User: What is the target, and where does the binder sit?

Expert: The target is a PerC family transcriptional regulator from Escherichia, possibly just one domain. A nanobody meets its N-terminal strand and the nearby helices and loop, mainly through CDR2. The structures here are models, and every verdict on binding is computed from them, not measured.

User: Here are the sequences, numbered sequentially rather than by an antibody scheme.

Target: MITDKKAEELEQRGLWRRAAARWQELLLNYLQEDDRICIQRRIQHCLKRAKMKSQRATSPQLLASQSMTTCGSAVGE

Starting nanobody: DVQLQASGGGSVQAGGSLRLSCVASQNIFSLKSMGWYRQVPGSQRERVALIMGDLIALAGSVEGRFTISRDNAKNSIYLQMNNLKPEDSAVYYCRAEGSGSYWGQGTQVTVSS

Predicted structure:
Amino acid sequence: MITDKKAEELEQRGLWRRAAARWQELLLNYLQEDDRICIQRRIQHCLKRAKMKSQRATSPQLLASQSMTTCGSAVGE
Amino acid sequence: DVQLQASGGGSVQAGGSLRLSCVASQNIFSLKSMGWYRQVPGSQRERVALIMGDLIALAGSVEGRFTISRDNAKNSIYLQMNNLKPEDSAVYYCRAEGSGSYWGQGTQVTVSS
């Protein structure tokens, strides 16, 4: 499980592009492979949410079904 | 060189709690990251927790039970371990990353069922 307070605050406010940028900035640090994979998945999730939010009303169910991406099944390193 | 002193280990029954402390010989603000690793004899060290700026990484096996925190004024990080299980028994090591990798002495944690 990876968390970042600044990125998660941006996500909670619906500021998905800013959240993606924060996660991208964290990739500049040296991290082990599992951490990098988890962050990359988080970036893709944020960019999807940003695209759907900017398109507005494409589908409320679609936005609801795209809840936060988890890294729980890839736990280890 | 950064020197790290880990403490707080001990014996506890399953369901119990322990708090590990790690004190660094210099300001931890200047370090890239700090964390906790654990090792059972015959196995490789595994990362339990990492703190790097505002980023926290926790192993899945300890998620919801362990919390890592930092106190810059005391040059320390902590591992709060709640709801301990026998599989958490190991030697716990503090690690810091700065100009190089630095390891503390281990502190034994033993959880009885």

What does D54R do? The binder's Asp54, in CDR2, forms a salt bridge with target Lys6 but also lies near the like-charged Asp4.

Expert: Computed binding goes down sharply, and the candidate has no reliable pose. Arginine probably turns attraction to Lys6 into repulsion.

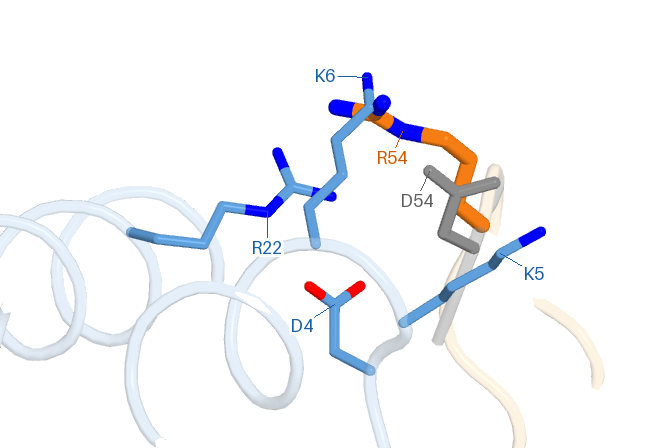
D54R overlaid on the parent's pose near target Asp4, Lys5, Lys6 and Arg22, with the old side chain gray, the new one orange and target residues blue. Here and below, any dashes link polar atoms that lie close in one sampled model; the text follows the consensus of the predictions, so the two can differ.

User: The binder's Met52 rests against Asn29 and Leu31 in the target's loop. What about M52W?

Expert: It ranks lower than the parent sequence. Its placement is uncertain, but the rigid indole may be too bulky beside that loop.

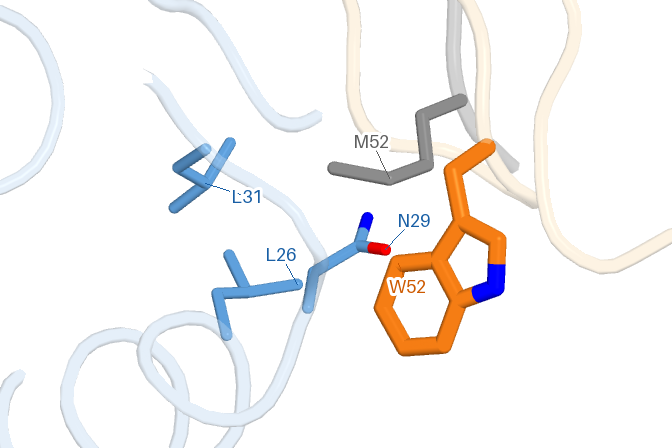
M52W with target Leu26, Asn29 and Leu31.

User: And M52Q, at the same loop contact?

Expert: This swap is expected to reduce affinity, and no dependable pose emerges. Glutamine has roughly methionine's length, so its polar amide may be the drawback.

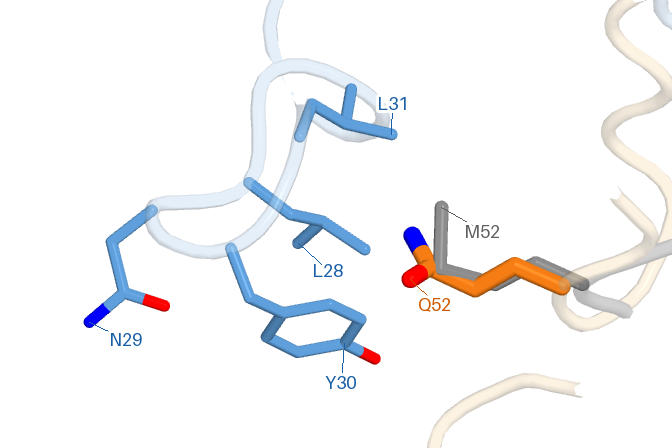
M52Q with target Asn29, Tyr30 and Leu31.

User: Take L50I/L55P. The binder's Leu50 grazes target Leu31 and Asp35, while Leu55 lies against Ile2 and Leu26 and makes a backbone hydrogen bond to Asp4.

Expert: The pair ranks far lower, with no clear binding arrangement. Proline lacks a backbone NH and restricts the chain, which could disturb the bond to Asp4, though either swap may be responsible.

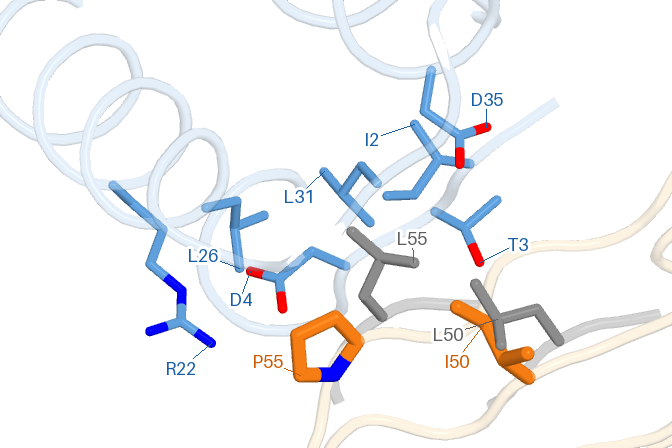
L50I/L55P with target Ile2, Asp4, Leu26, Leu31 and Asp35.

User: How does L55R/I56L fare? Beside Leu55 and its hydrophobic contacts, the binder's Ile56 pairs backbone to backbone with target Thr3.

Expert: Computed binding drops steeply, and the model cannot settle on a pose. A charge among nonpolar groups is probably costly, and leucine favors strands less than isoleucine does, but the effects cannot be separated.

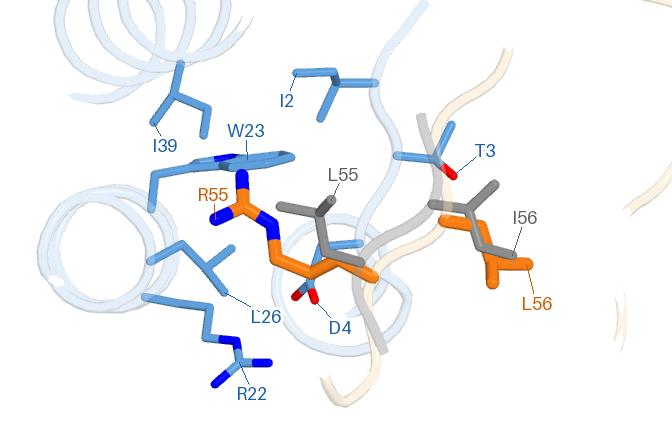
L55R/I56L overlaid on the parent's pose near target Ile2, Thr3, Asp4 and Leu26.

User: The binder's Ala57 only brushes target Met1, Ile2 and Asp35. What happens with A57T?

Expert: A large loss of affinity is predicted, with no trustworthy pose. Such light contacts explain little, though there may be no room for a branched side chain.

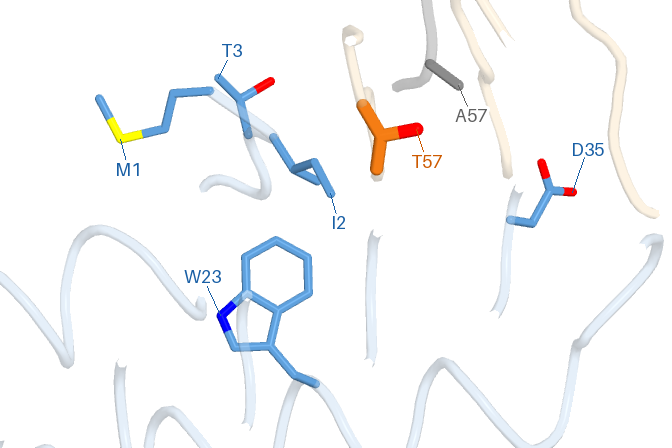
A57T with target Met1, Ile2 and Asp35.

User: What about L58D? The binder's Leu58 touches target Met1 and shares a backbone hydrogen bond with it.

Expert: The candidate ranks lower, and its docking is uncertain. A short, charged aspartate is probably a poor partner for the greasy methionine.

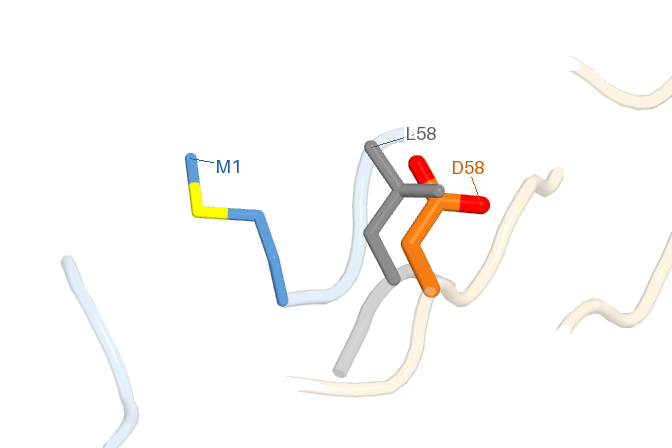
L58D with target Met1.

User: Consider D54Y, replacing the binder aspartate that bridges to target Lys6 and sits near Asp4.

Expert: Computed binding goes up, and this candidate becomes the parent sequence. Tyr54 lies against target Lys5 and Lys6 and forms a backbone hydrogen bond with Lys5. A ring along the lysines' hydrocarbon stems, with no charge facing Asp4, plausibly outweighs the lost salt bridge.

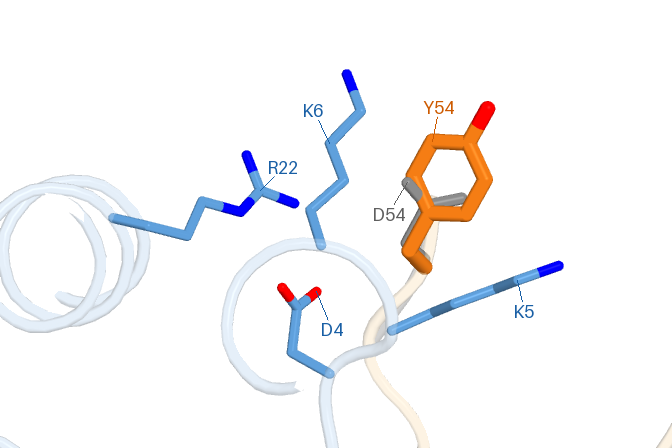
D54Y with target Asp4, Lys5, Lys6 and Arg22.

User: What does L58F do to the binder leucine's contact with target Met1?

Expert: Computed binding is essentially unchanged, so the parent sequence keeps Leu58. Phenylalanine retains both the contact and the backbone bond, and its extra bulk apparently adds nothing.

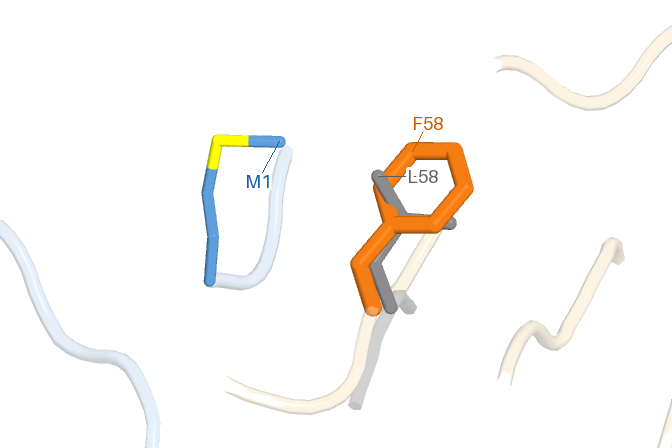
L58F with target Met1.

User: And Y54N, where the binder's tyrosine lies along target Lys5 and Lys6?

Expert: It ranks much lower. Asn54 keeps both lysine contacts and the backbone bond, so these do not explain the fall. Perhaps the small amide offers neither tyrosine's broad surface nor aspartate's attraction to Lys6.

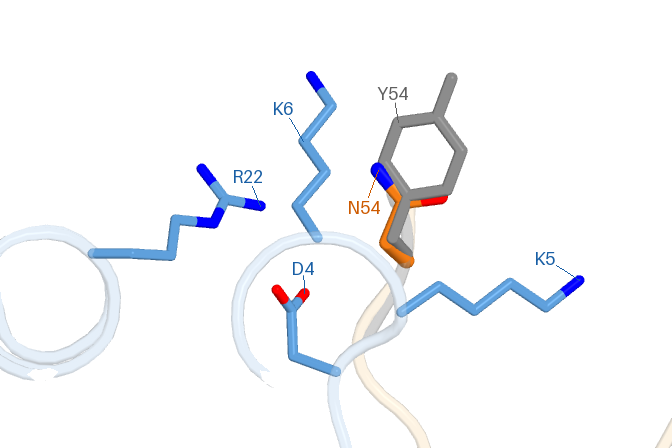
Y54N with target Asp4, Lys5, Lys6 and Arg22.

User: How about M52L/L58I? The binder's Met52 meets target Asn29 and Leu31, and Leu58 meets Met1.

Expert: Together they are expected to enhance affinity, and both enter the parent sequence. Leu52 touches Asn29 but no longer Leu31, while Ile58 keeps the contact and backbone bond with Met1. Leucine is less flexible than methionine and isoleucine suits strands, so either might help, but neither can take the credit alone.

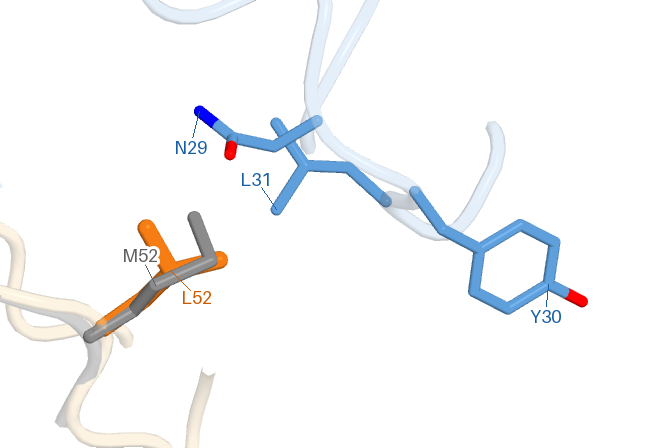
The M52L swap with target Asn29, Tyr30 and Leu31.

User: Now L52F/Y54F. In this parent, the binder's Leu52 contacts target Asn29, and Tyr54 contacts Lys5 and Lys6.

Expert: Computed binding falls a long way. Yet Phe52 reaches Asn29 and Leu31, and Phe54 touches both lysines with a backbone bond to Lys5. The contacts leave the loss unexplained; crowding at 52 or the missing hydroxyl at 54 could contribute.

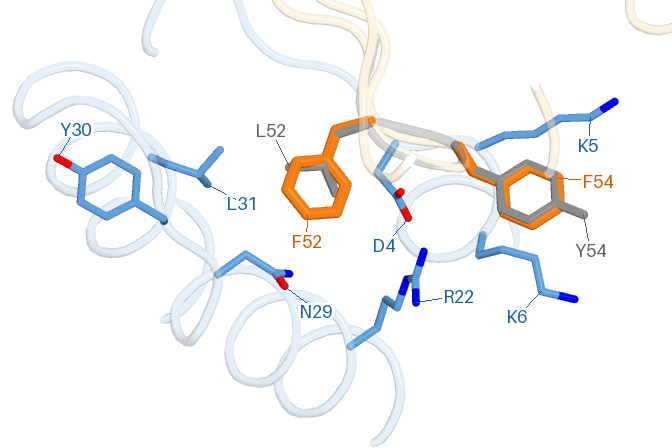
L52F/Y54F with target Lys5, Lys6, Asn29 and Leu31.

User: What of Y54W/L55R, replacing the binder's tyrosine at the target lysines and its leucine at Ile2 and Leu26?

Expert: This candidate ranks far below the parent and cannot be placed with confidence. Arg55 appears in both this pair and L55R/I56L, making a buried charge a suspect, but tryptophan's own effect is unknown.

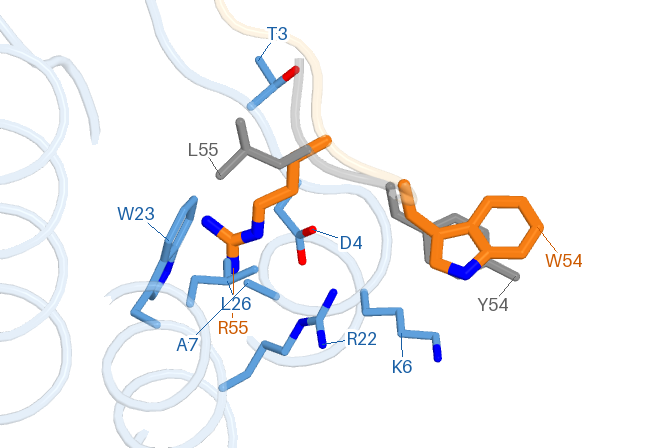
Y54W/L55R overlaid on the parent's pose near target Asp4, Lys6, Trp23 and Leu26.

User: And L52P/Y54E, at the binder's contacts with target Asn29 and the two lysines?

Expert: These swaps are expected to reduce affinity greatly, and the pose is unresolved. Proline may distort CDR2, while glutamate brings negative charge back near target Asp4.

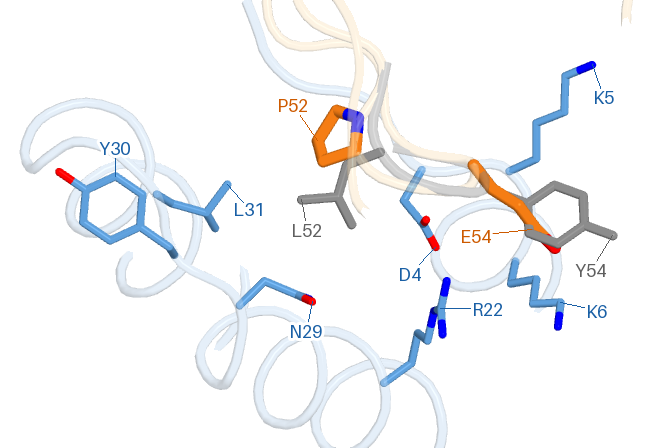
L52P/Y54E overlaid on the parent's pose near target Asp4, Lys5, Lys6 and Asn29.

User: What does Y54E do alone, in place of the ring against target Lys5 and Lys6?

Expert: Computed binding goes down, though less than with the pair, suggesting that Pro52 adds its own penalty. Glu54 touches only Lys6 and forms no salt bridge, so it seems to give up the ring's surface for little return.

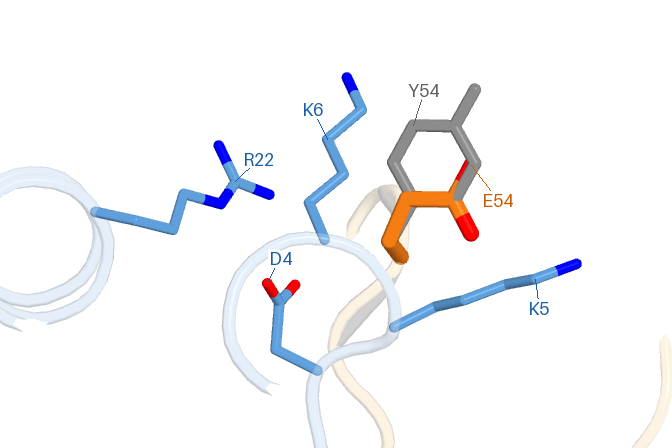
Y54E with target Asp4, Lys5, Lys6 and Arg22.

User: How does L55S fare, given the binder leucine's contacts with target Ile2 and Leu26?

Expert: It ranks lower. Ser55 keeps the backbone bond to Asp4, touches that residue and hydrogen-bonds to target Tyr30, which the binder's Leu52 now meets too. However, it leaves Ile2 and Leu26, and the binder's Arg47, Tyr54 and Ile58 lose packing against target Gln32, Lys5 and Met1, respectively. The new polar bond apparently cannot replace a hydrophobic anchor.

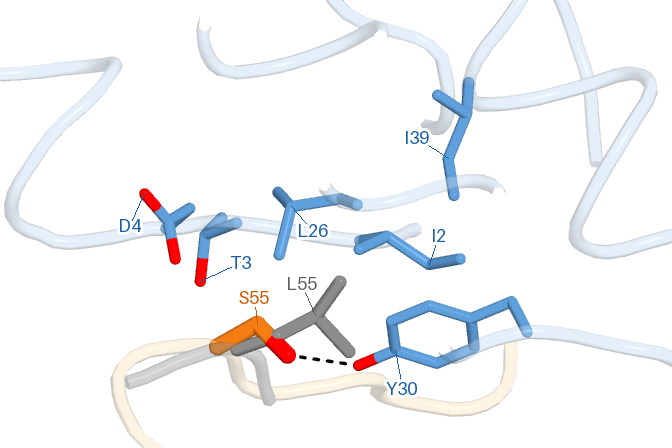
L55S with target Ile2, Asp4, Leu26 and Tyr30.

User: And L55F, at that same leucine beside target Ile2 and Leu26?

Expert: Computed binding goes up, and Phe55 joins the parent sequence. It keeps those contacts and the backbone bond to Asp4, and also reaches target Trp23 and Ile39. The ring probably fills a hydrophobic pocket that leucine only partly occupies.

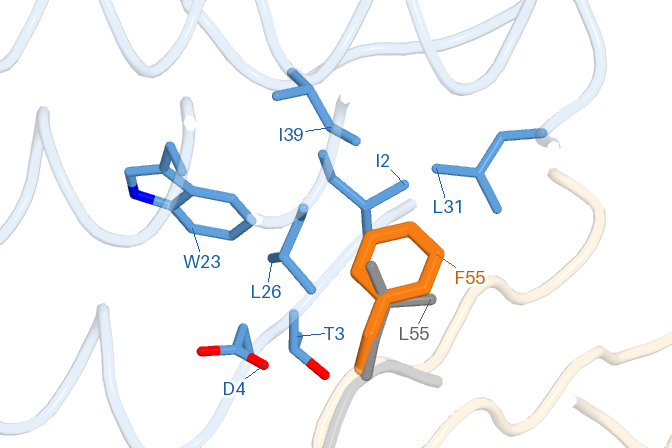
L55F with target Ile2, Trp23, Leu26 and Ile39.

User: What about A57G, at the binder alanine that skims target Met1, Ile2 and Asp35?

Expert: The candidate ranks far lower and lacks a credible pose. Glycine may loosen the stretch that pairs with the target's strand. Since threonine also ranks far lower, alanine seems to balance small size with backbone restraint.

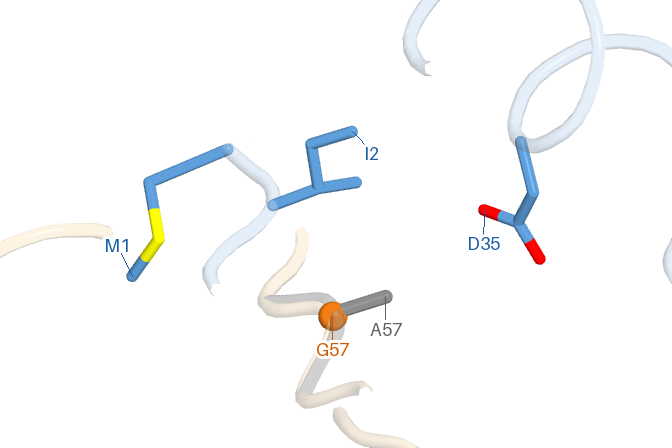
A57G overlaid on the parent's pose near target Met1, Ile2 and Asp35.

User: Which design ranks highest overall?

Expert: The one carrying M52L/D54Y/L55F/L58I. It ranks far above the starting nanobody, and its interface is predicted with confidence.

Its sequence is: DVQLQASGGGSVQAGGSLRLSCVASQNIFSLKSMGWYRQVPGSQRERVALILGYFIAIAGSVEGRFTISRDNAKNSIYLQMNNLKPEDSAVYYCRAEGSGSYWGQGTQVTVSS

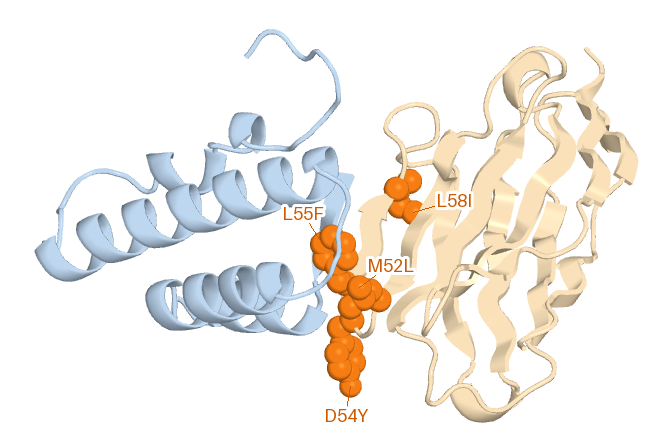
The final complex, with the target pale blue, the binder pale orange and side chains that differ from the start as orange spheres.

User: So what does this target want from a binder?

Expert: The predictions favor a CDR2 that runs along the target's N-terminal strand, with binder residues 54, 55, 56 and 58 hydrogen-bonding through the backbone to Lys5, Asp4, Thr3 and Met1. They favor phenylalanine at 55 in the pocket of target Ile2, Trp23, Leu26 and Ile39, and tyrosine at 54 along Lys5 and Lys6. Position 52 suits a medium aliphatic side chain beside target Asn29, 57 suits alanine, and 58 suits a hydrophobic group against Met1. In the binder's framework, Arg47 bridges to target Asp35 and touches Gln32, and Glu63 touches Met1, although no swap tests them.

The predictions disfavor tryptophan or glutamine at 52, arginine, asparagine or glutamate at 54, serine at 55, threonine or glycine at 57, and aspartate at 58. Proline at 52 or 55, phenylalanine at 52 and arginine at 55 also look unfavorable, though that evidence comes only from paired swaps.